The target is barrier-to-autointegration factor 1 from Plakobranchus ocellatus.

Target sequence: MTSRSKKSEDFQNEPIEDKLVSEVPGIGKTLGVKLASADIDKAYKVLAQFLMCDKKDAKFKDWLQKTCKANEEQQRDCFDAMKDWCSQHGL

Starting nanobody, numbered sequentially along the chain: EVQLVESGGGLVQPGGSLRLSCAASGFTSDIFLYAWFRQAPGKEREFVAESFSSTYTNYGASVVGRFTMSRDDSKNTVYLQMNSLRAEDTAVYYCAAVTRRGRNLIKAYWGQGTLVTVSS

Predicted complex (target, then binder):
């Protein structure tokens, strides 16, 4: 499979549990540190924000950019990860 | 019963201040995120402020520098201090709380809202 990574495949197919924020597709070590400094150190906290944004593309991406300075590609990858996870897990 | 109850809304002149409160009751799961949102007539709900912990708060661009969110965990209450109010701040303000039960159950709760009107 030519998916971006095992990271993307694992994330959408697994329960969120206590996964670190850096396990979210689009969130690497650098963005993960920035998010953790805002106490967003777990994937489920990013998921919570996605839900609070009503799963809206523009709202969630704007929040991500302002919170950790994610670029457009990182915003897209993270948004798609949240959307796909919710689709797979009935949220 | 789980409830979030906002209070402190009212009519205020431009440049004035209001302090909103949101009291959380009946929660048996840990609240890990409190947030304030607002909705003006005919518009989509807008993010105002959020706190994942008592030491860090994120703000929406339209309110940063004017609004301050705080938490009092001993009273299960969050506050929104709104200063330098403008006509465009007129909206119903909603408190939200997000809980986590176990490893996978994440649930959001919303209050009924409190109306803030900024009018000369």
């Amino acid at each position: 499979m030519t998916s971006r990574s095992k990271k993307s495949e694992d994330f959408q197919n697994e329960p969120i549990e206590d996964k670190l924020v850096s396990e979210v597709p689009g969130i690497g070590k650098t963005l993960g540190v920035k998010l953790a400094s805002a106490d967003i150190d777990k994937a489920y906290k990013v998921l919570a924000q996605f839900l609070m944004c009503d799963k809206k593309d523009a709202k969630f991406k704007d929040w991500l950019q302002k919170t950790c300075k994610a670029n457009e590609e990182q915003q897209r990858d993270c948004f798609d990860a949240m959307k796909d996870w919710c689709s797979q897990h009935g949220l | 019963e789980v409830q979030l109850v906002e209070s402190g809304g009212g009519l205020v002149q431009p440049g004035g201040s209001l302090r909103l409160s949101c009291a959380a009751s009946g929660f048996t799961s840990d609240i890990f995120l409190y947030a304030w949102f607002r909705q003006a007539p005919g518009k989509e709900r807008e993010f105002v402020a959020e706190s994942f912990s008592s030491t860090y708060t994120n703000y929406g661009a339209s309110v940063v520098g004017r609004f301050t969110m705080s938490r009092d965990d001993s009273k299960n209450t969050v506050y929104l201090q709104m200063n330098s109010l403008r006509a465009e701040d007129t909206a119903v303000y909603y408190c939200a709380a997000v809980t986590r039960r176990g490893r996978n159950l994440i649930k959001a709760y919303w209050g009924q809202g409190t109306l803030v009107t900024v009018s000369s």

Every structure and outcome here is a computed prediction, and none was measured in a lab.

## F32→L and F52→W

The first variant combined F32→L in CDR1 with F52→W in CDR2. F32 had packed against the target's Y44, K45 and A48, and F52 against its I40 and K45. The pair ranked lower than the starting design, with no reliable binding pose. A smaller side chain at 32 or a bulkier one at 52 could each have spoiled the fit.

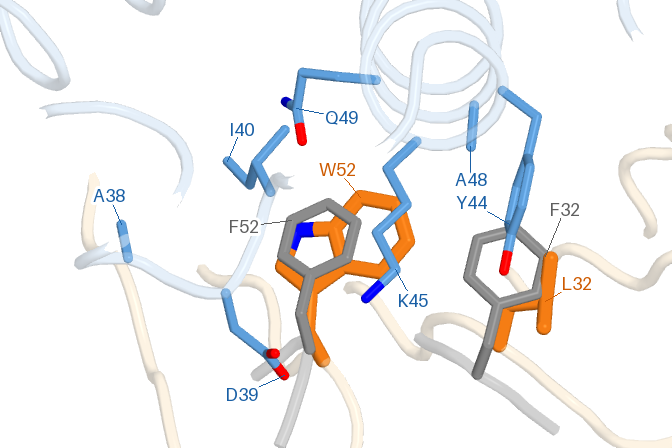
F32→L and F52→W near target I40, Y44, K45 and A48, with old side chains gray, new ones orange and target residues blue. Each close-up shows one of several predicted models, with close polar atoms joined by dashes; the description keeps to bonds found in a majority of the models.

## S53→N

S53→N changed a CDR2 serine that touched and hydrogen-bonded to the target's D39. The ranking was essentially unchanged, so serine stayed. Asparagine, also a hydrogen-bond donor, made the same contacts.

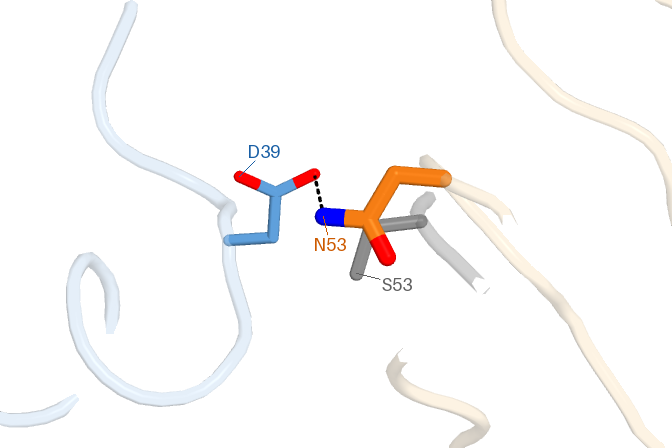
S53→N beside target D39.

## N58→S and R100→I

N58→S altered a CDR2 residue that only grazed the target's W63 and T67. It came with R100→I in CDR3, where arginine had formed a salt bridge with target D18, hydrogen-bonded to the E17 backbone and leaned on Y44. This variant was predicted to bind far more weakly and could not be placed with confidence. Losing the well-connected arginine is the likelier cause, though neither edit was tried alone.

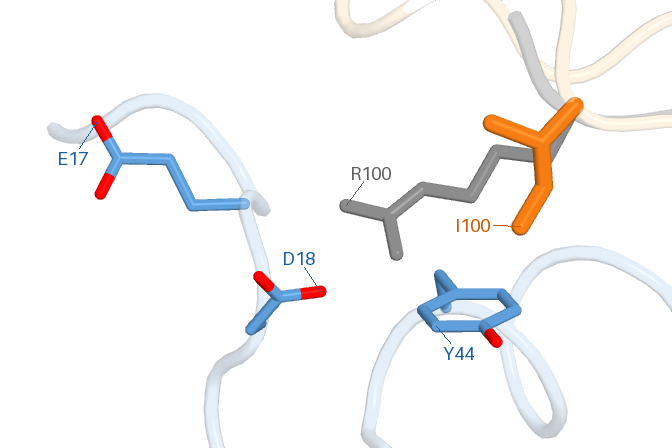
R100→I, overlaid on the parent's pose, with target E17, D18 and Y44.

## L33→F

L33→F enlarged a CDR1 leucine that brushed the target's A48 and M52. The variant came out ahead in the prediction and became the parent.

F33 packed against target M52, whose flexible, nonpolar side chain suits an aromatic neighbor. Nearby, the binder's F52 gained contact with Q49 and its Y56 with D39. The binder also lost hydrogen bonds from R45 to K59 and from E50 to W63, along with V98's packing on M52. Better filling around the methionine may have outweighed those losses.

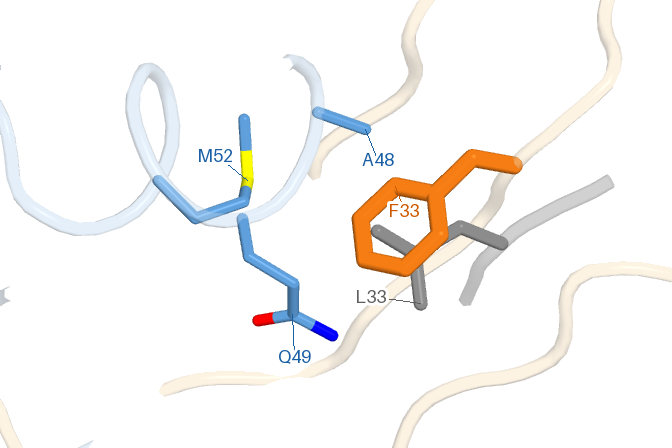
L33→F with target A48, Q49 and M52.

## Y56→E

In CDR2, Y56→E replaced a ring resting on the target's A38 and D39. It was disfavored by the calculation. Glutamate made only glancing contact with D39, so the edit probably gave up useful packing while bringing a negative charge toward an acidic residue.

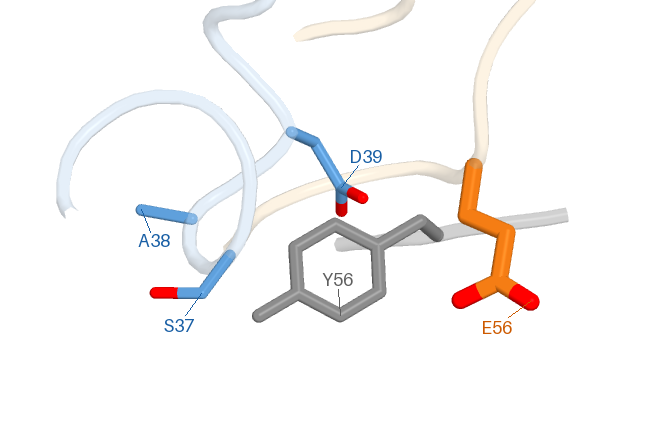
Y56→E with target S37, A38 and D39.

## R103→Y

R103→Y changed a CDR3 arginine that held the target's E17 through packing, a salt bridge and a backbone-to-backbone hydrogen bond. The variant ranked about level with the parent and was not kept. Tyrosine lay against target P15 and E17, perhaps making up for the lost polar contacts, while the binder's F52 lost touch with Q49.

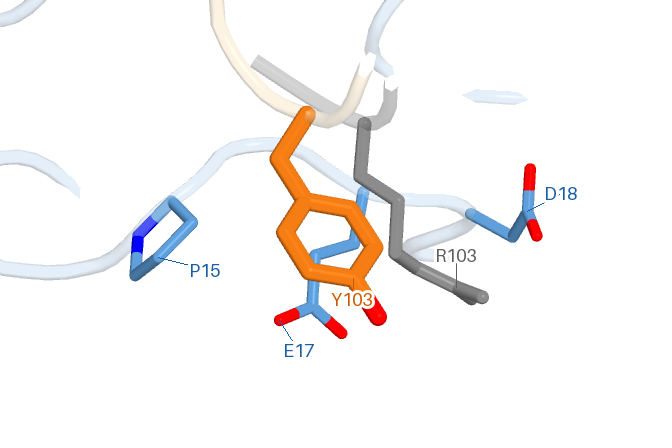
R103→Y with target P15, E17 and D18.

## Y56→D

Y56→D put aspartate in place of the tyrosine covering target A38 and D39. The edit was expected to reduce affinity. D56 sat close to the like-charged D39, and the binder lost F52's packing on I40 and R103's salt bridge to E17. As with glutamate, lost packing and charge repulsion offer a plausible explanation.

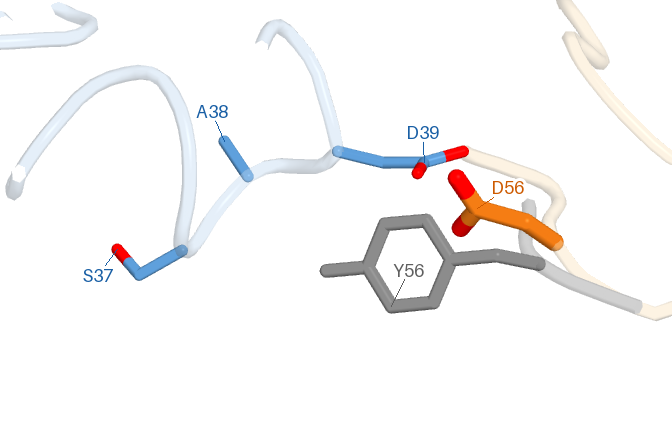
Y56→D with target S37, A38 and D39.

## F33→R

F33→R exchanged the ring on target M52 for a long, charged side chain. It ranked far lower, and no dependable pose emerged. Burying a charge against methionine would likely be costly.

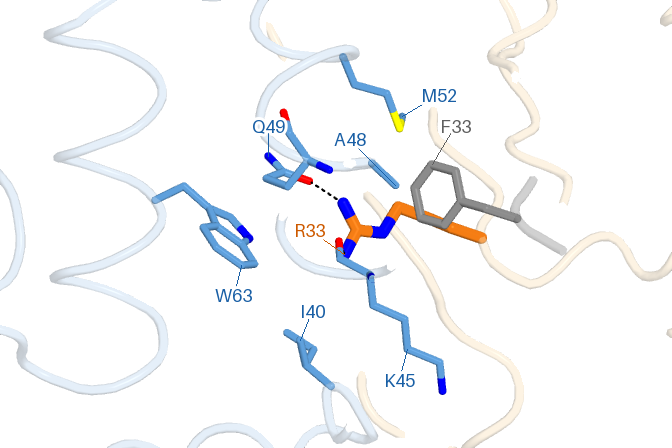
F33→R among target I40, K45, A48, Q49, M52 and W63.

## E50→Y

E50→Y replaced a CDR2 glutamate that, in this parent, hydrogen-bonded to the target's Q49. The variant came out far behind in the prediction, its position on the target unresolved. Tyrosine may have broken that bond, crowded the site, or both.

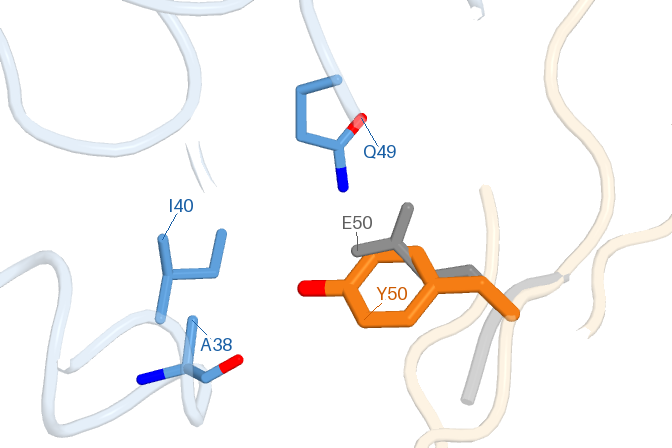
E50→Y, superimposed on the parent's pose, with target A38, I40 and Q49.

## F52→Y and G102→S

F52→Y added a hydroxyl to the binder ring packed against target I40, K45 and Q49. It was paired with G102→S, at a CDR3 position without lasting target contact. The variant was predicted to bind more tightly, and both edits were carried forward.

Y52 kept the packing on I40 and K45 and hydrogen-bonded to Q49 and the K45 backbone. S102 still had no steady partner, and the binder's R45 lost a salt bridge to target D54. The hydroxyl is an appealing explanation, but an effect of serine on the loop cannot be excluded.

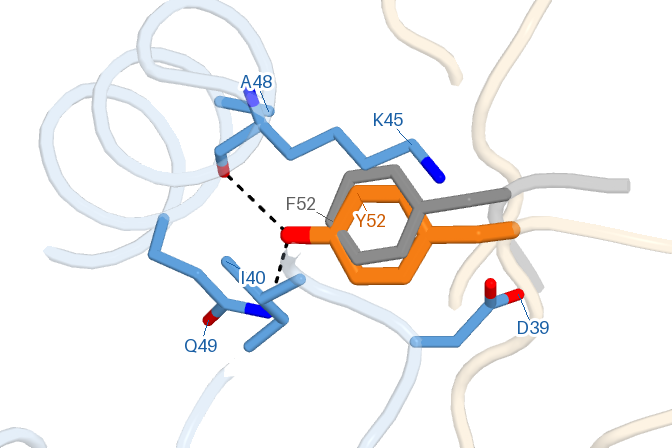
F52→Y with target D39, I40, K45, A48 and Q49.

## N104→D

N104→D introduced a charge at a CDR3 residue that touched target P15 and hydrogen-bonded to the backbone of I16 and E17. Predicted binding hardly changed, and asparagine was retained. The similarly shaped aspartate preserved those contacts and added packing on I16.

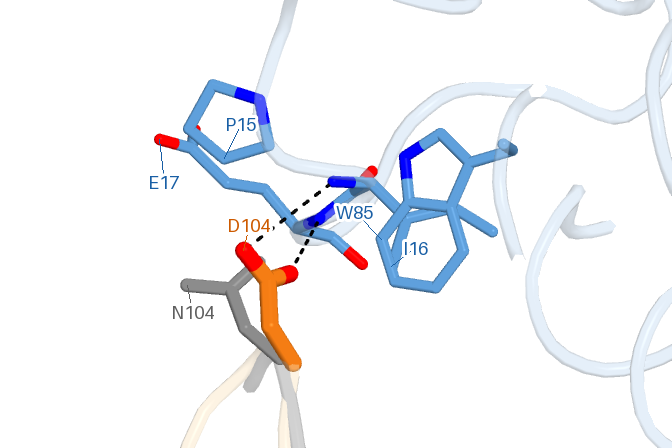
N104→D with target P15, I16, E17 and W85.

## F33→L

F33→L restored the original leucine in place of the ring against target M52. It ranked lower than the parent.

Leucine reached M52 this time, so contact alone was not enough. The binder's A96 lost its packing on M52 and F32 its packing on K45, although A35 now touched M52, Y52 touched D39, and N58 bonded to the A38 backbone. The larger ring probably seated this whole surface better.

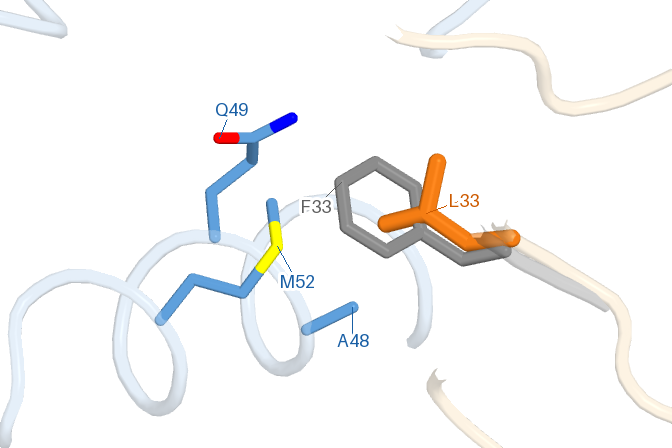
F33→L with target A48, Q49 and M52.

## Y52→G

Y52→G removed the side chain that packed on target I40 and K45 and bonded to Q49 and the K45 backbone. The calculation strongly disfavored it and gave no trustworthy pose. Glycine presumably left a gap and may also have loosened CDR2.

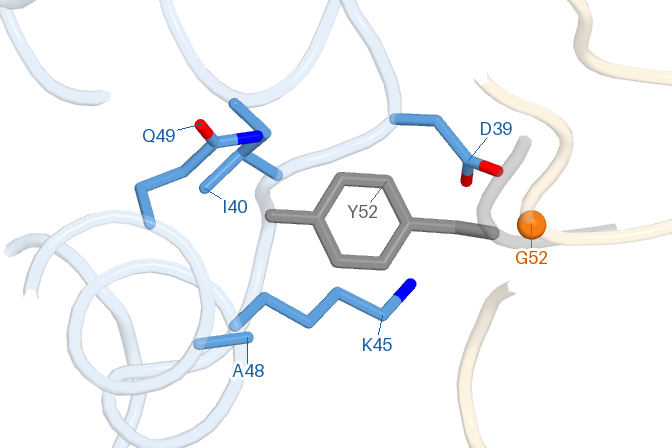
Y52→G, laid onto the parent's pose, with target D39, I40, K45, A48 and Q49.

## Y56→F

Y56→F took the hydroxyl off the ring lying on target A38 and D39. The result was a near tie, leaving the parent in place. Phenylalanine packed on the same residues, suggesting that the ring mattered more than its hydroxyl.

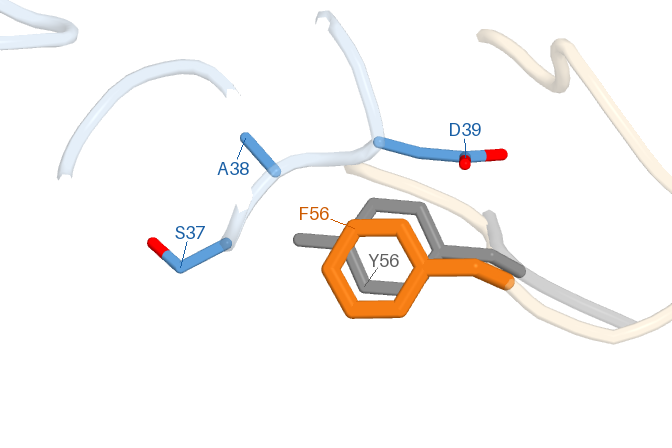
Y56→F with target S37, A38 and D39.

## A96→G and R100→G

A96→G and R100→G trimmed CDR3 in two places. A96 had packed on target M52, while R100 engaged D18, Y44 and the E17 backbone. Together the edits were expected to reduce affinity sharply.

G96 scarcely reached M52, and G100 had no stable contact. The binder's V98 picked up M52, but F32 lost K45. Both variants lacking R100 fell far behind, which points toward that arginine, although each carried a second edit.

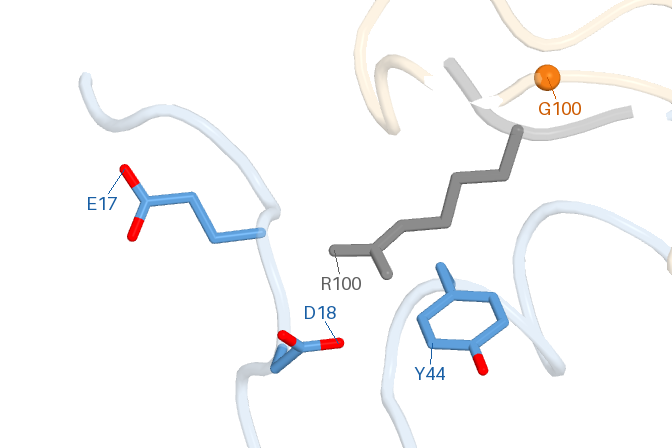
R100→G with target E17, D18 and Y44.

## K107→R

K107→R swapped positive residues at a CDR3 position with no consistent target contact. The ranking barely moved, and lysine stayed. Arginine found no steady partner either.

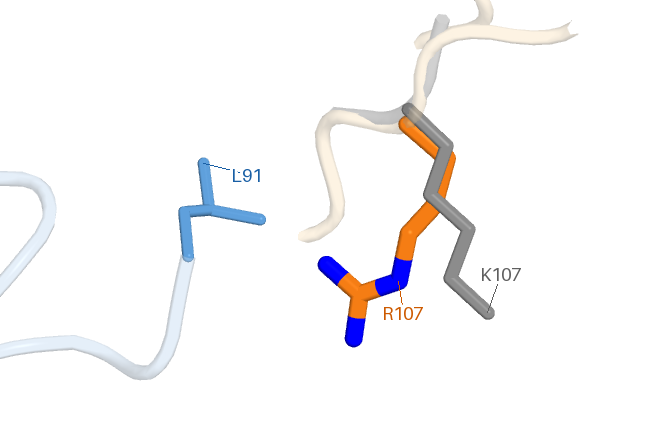
K107→R near target L91.

## R101→I

R101→I made a charged CDR3 residue nonpolar at a position that had no lasting contact with the target. The calculation favored it, and it became the parent.

Isoleucine made no regular contact itself. However, the binder's I106 gained packing on target A48 and L51, while Y56 lost D39. The branched side chain may have shifted the loop, but its own contacts do not explain the gain.

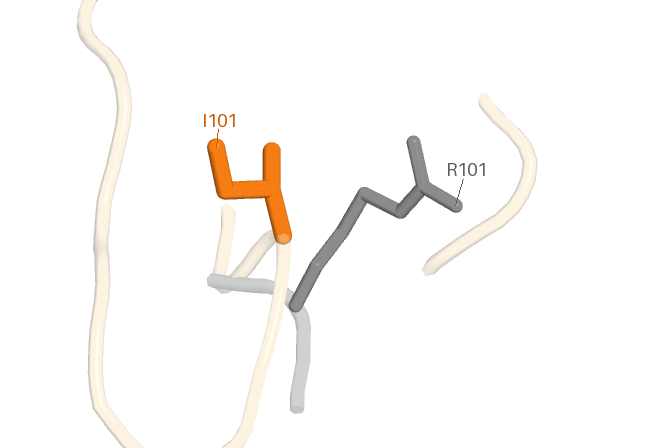
R101→I, with no target residue close enough to be drawn.

## S53→D and Y56→F

S53→D changed the serine hydrogen-bonded to target D39, and Y56→F changed the ring on target A38. The variant ranked about the same as the parent, so neither edit was kept.

D53 bonded to D39 through backbone and formed a salt bridge with target K45, which may have offset repulsion from D39's nearby charge. F56 stayed on A38, and the binder's R103 lost its packing on E17.

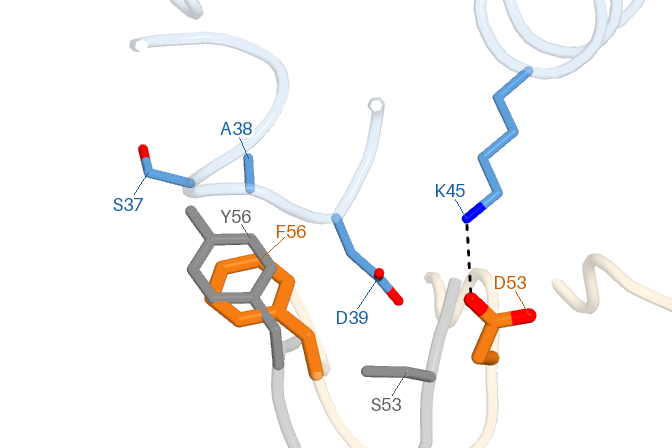
S53→D and Y56→F with target S37, A38, D39 and K45.

## What the predictions favor

The best design carried L33→F, F52→Y, G102→S and R101→I. It ranked far higher than the start, with a confidently predicted interface.

Final sequence: EVQLVESGGGLVQPGGSLRLSCAASGFTSDIFFYAWFRQAPGKEREFVAESYSSTYTNYGASVVGRFTMSRDDSKNTVYLQMNSLRAEDTAVYYCAAVTRISRNLIKAYWGQGTLVTVSS

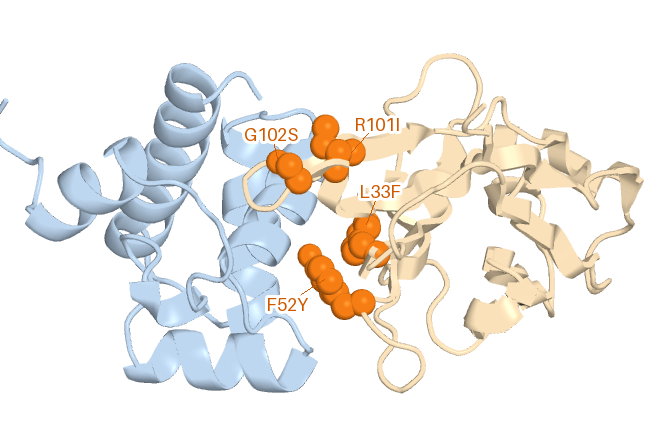
The final complex, with the target pale blue, the binder pale orange and side chains that differ from the start as orange spheres.

The predictions favor nonpolar coverage of the target's helical surface from Y44 to M52. Phenylalanine was the best residue tried at binder position 33, joining F37, A96 and W110 around target M52, while the binder's F32, V98 and I106 covered A48 and its neighbors.

In CDR2, they favor an aromatic at 52, with tyrosine able to both pack and hydrogen-bond, and glutamate at 50 facing target Q49. Position 56 suited either tyrosine or phenylalanine, and position 53 accepted small polar residues.

In CDR3, R100 appears worth keeping opposite the target's acidic E17 and D18, though it was never changed alone. Positions 103, 104 and 107 tolerated the substitutions tried, and isoleucine was preferred to arginine at 101 despite making no steady contact.

The calculations argue against arginine at binder position 33, tyrosine at 50, glycine at 52, and an acidic side chain at 56 beside the target's D39.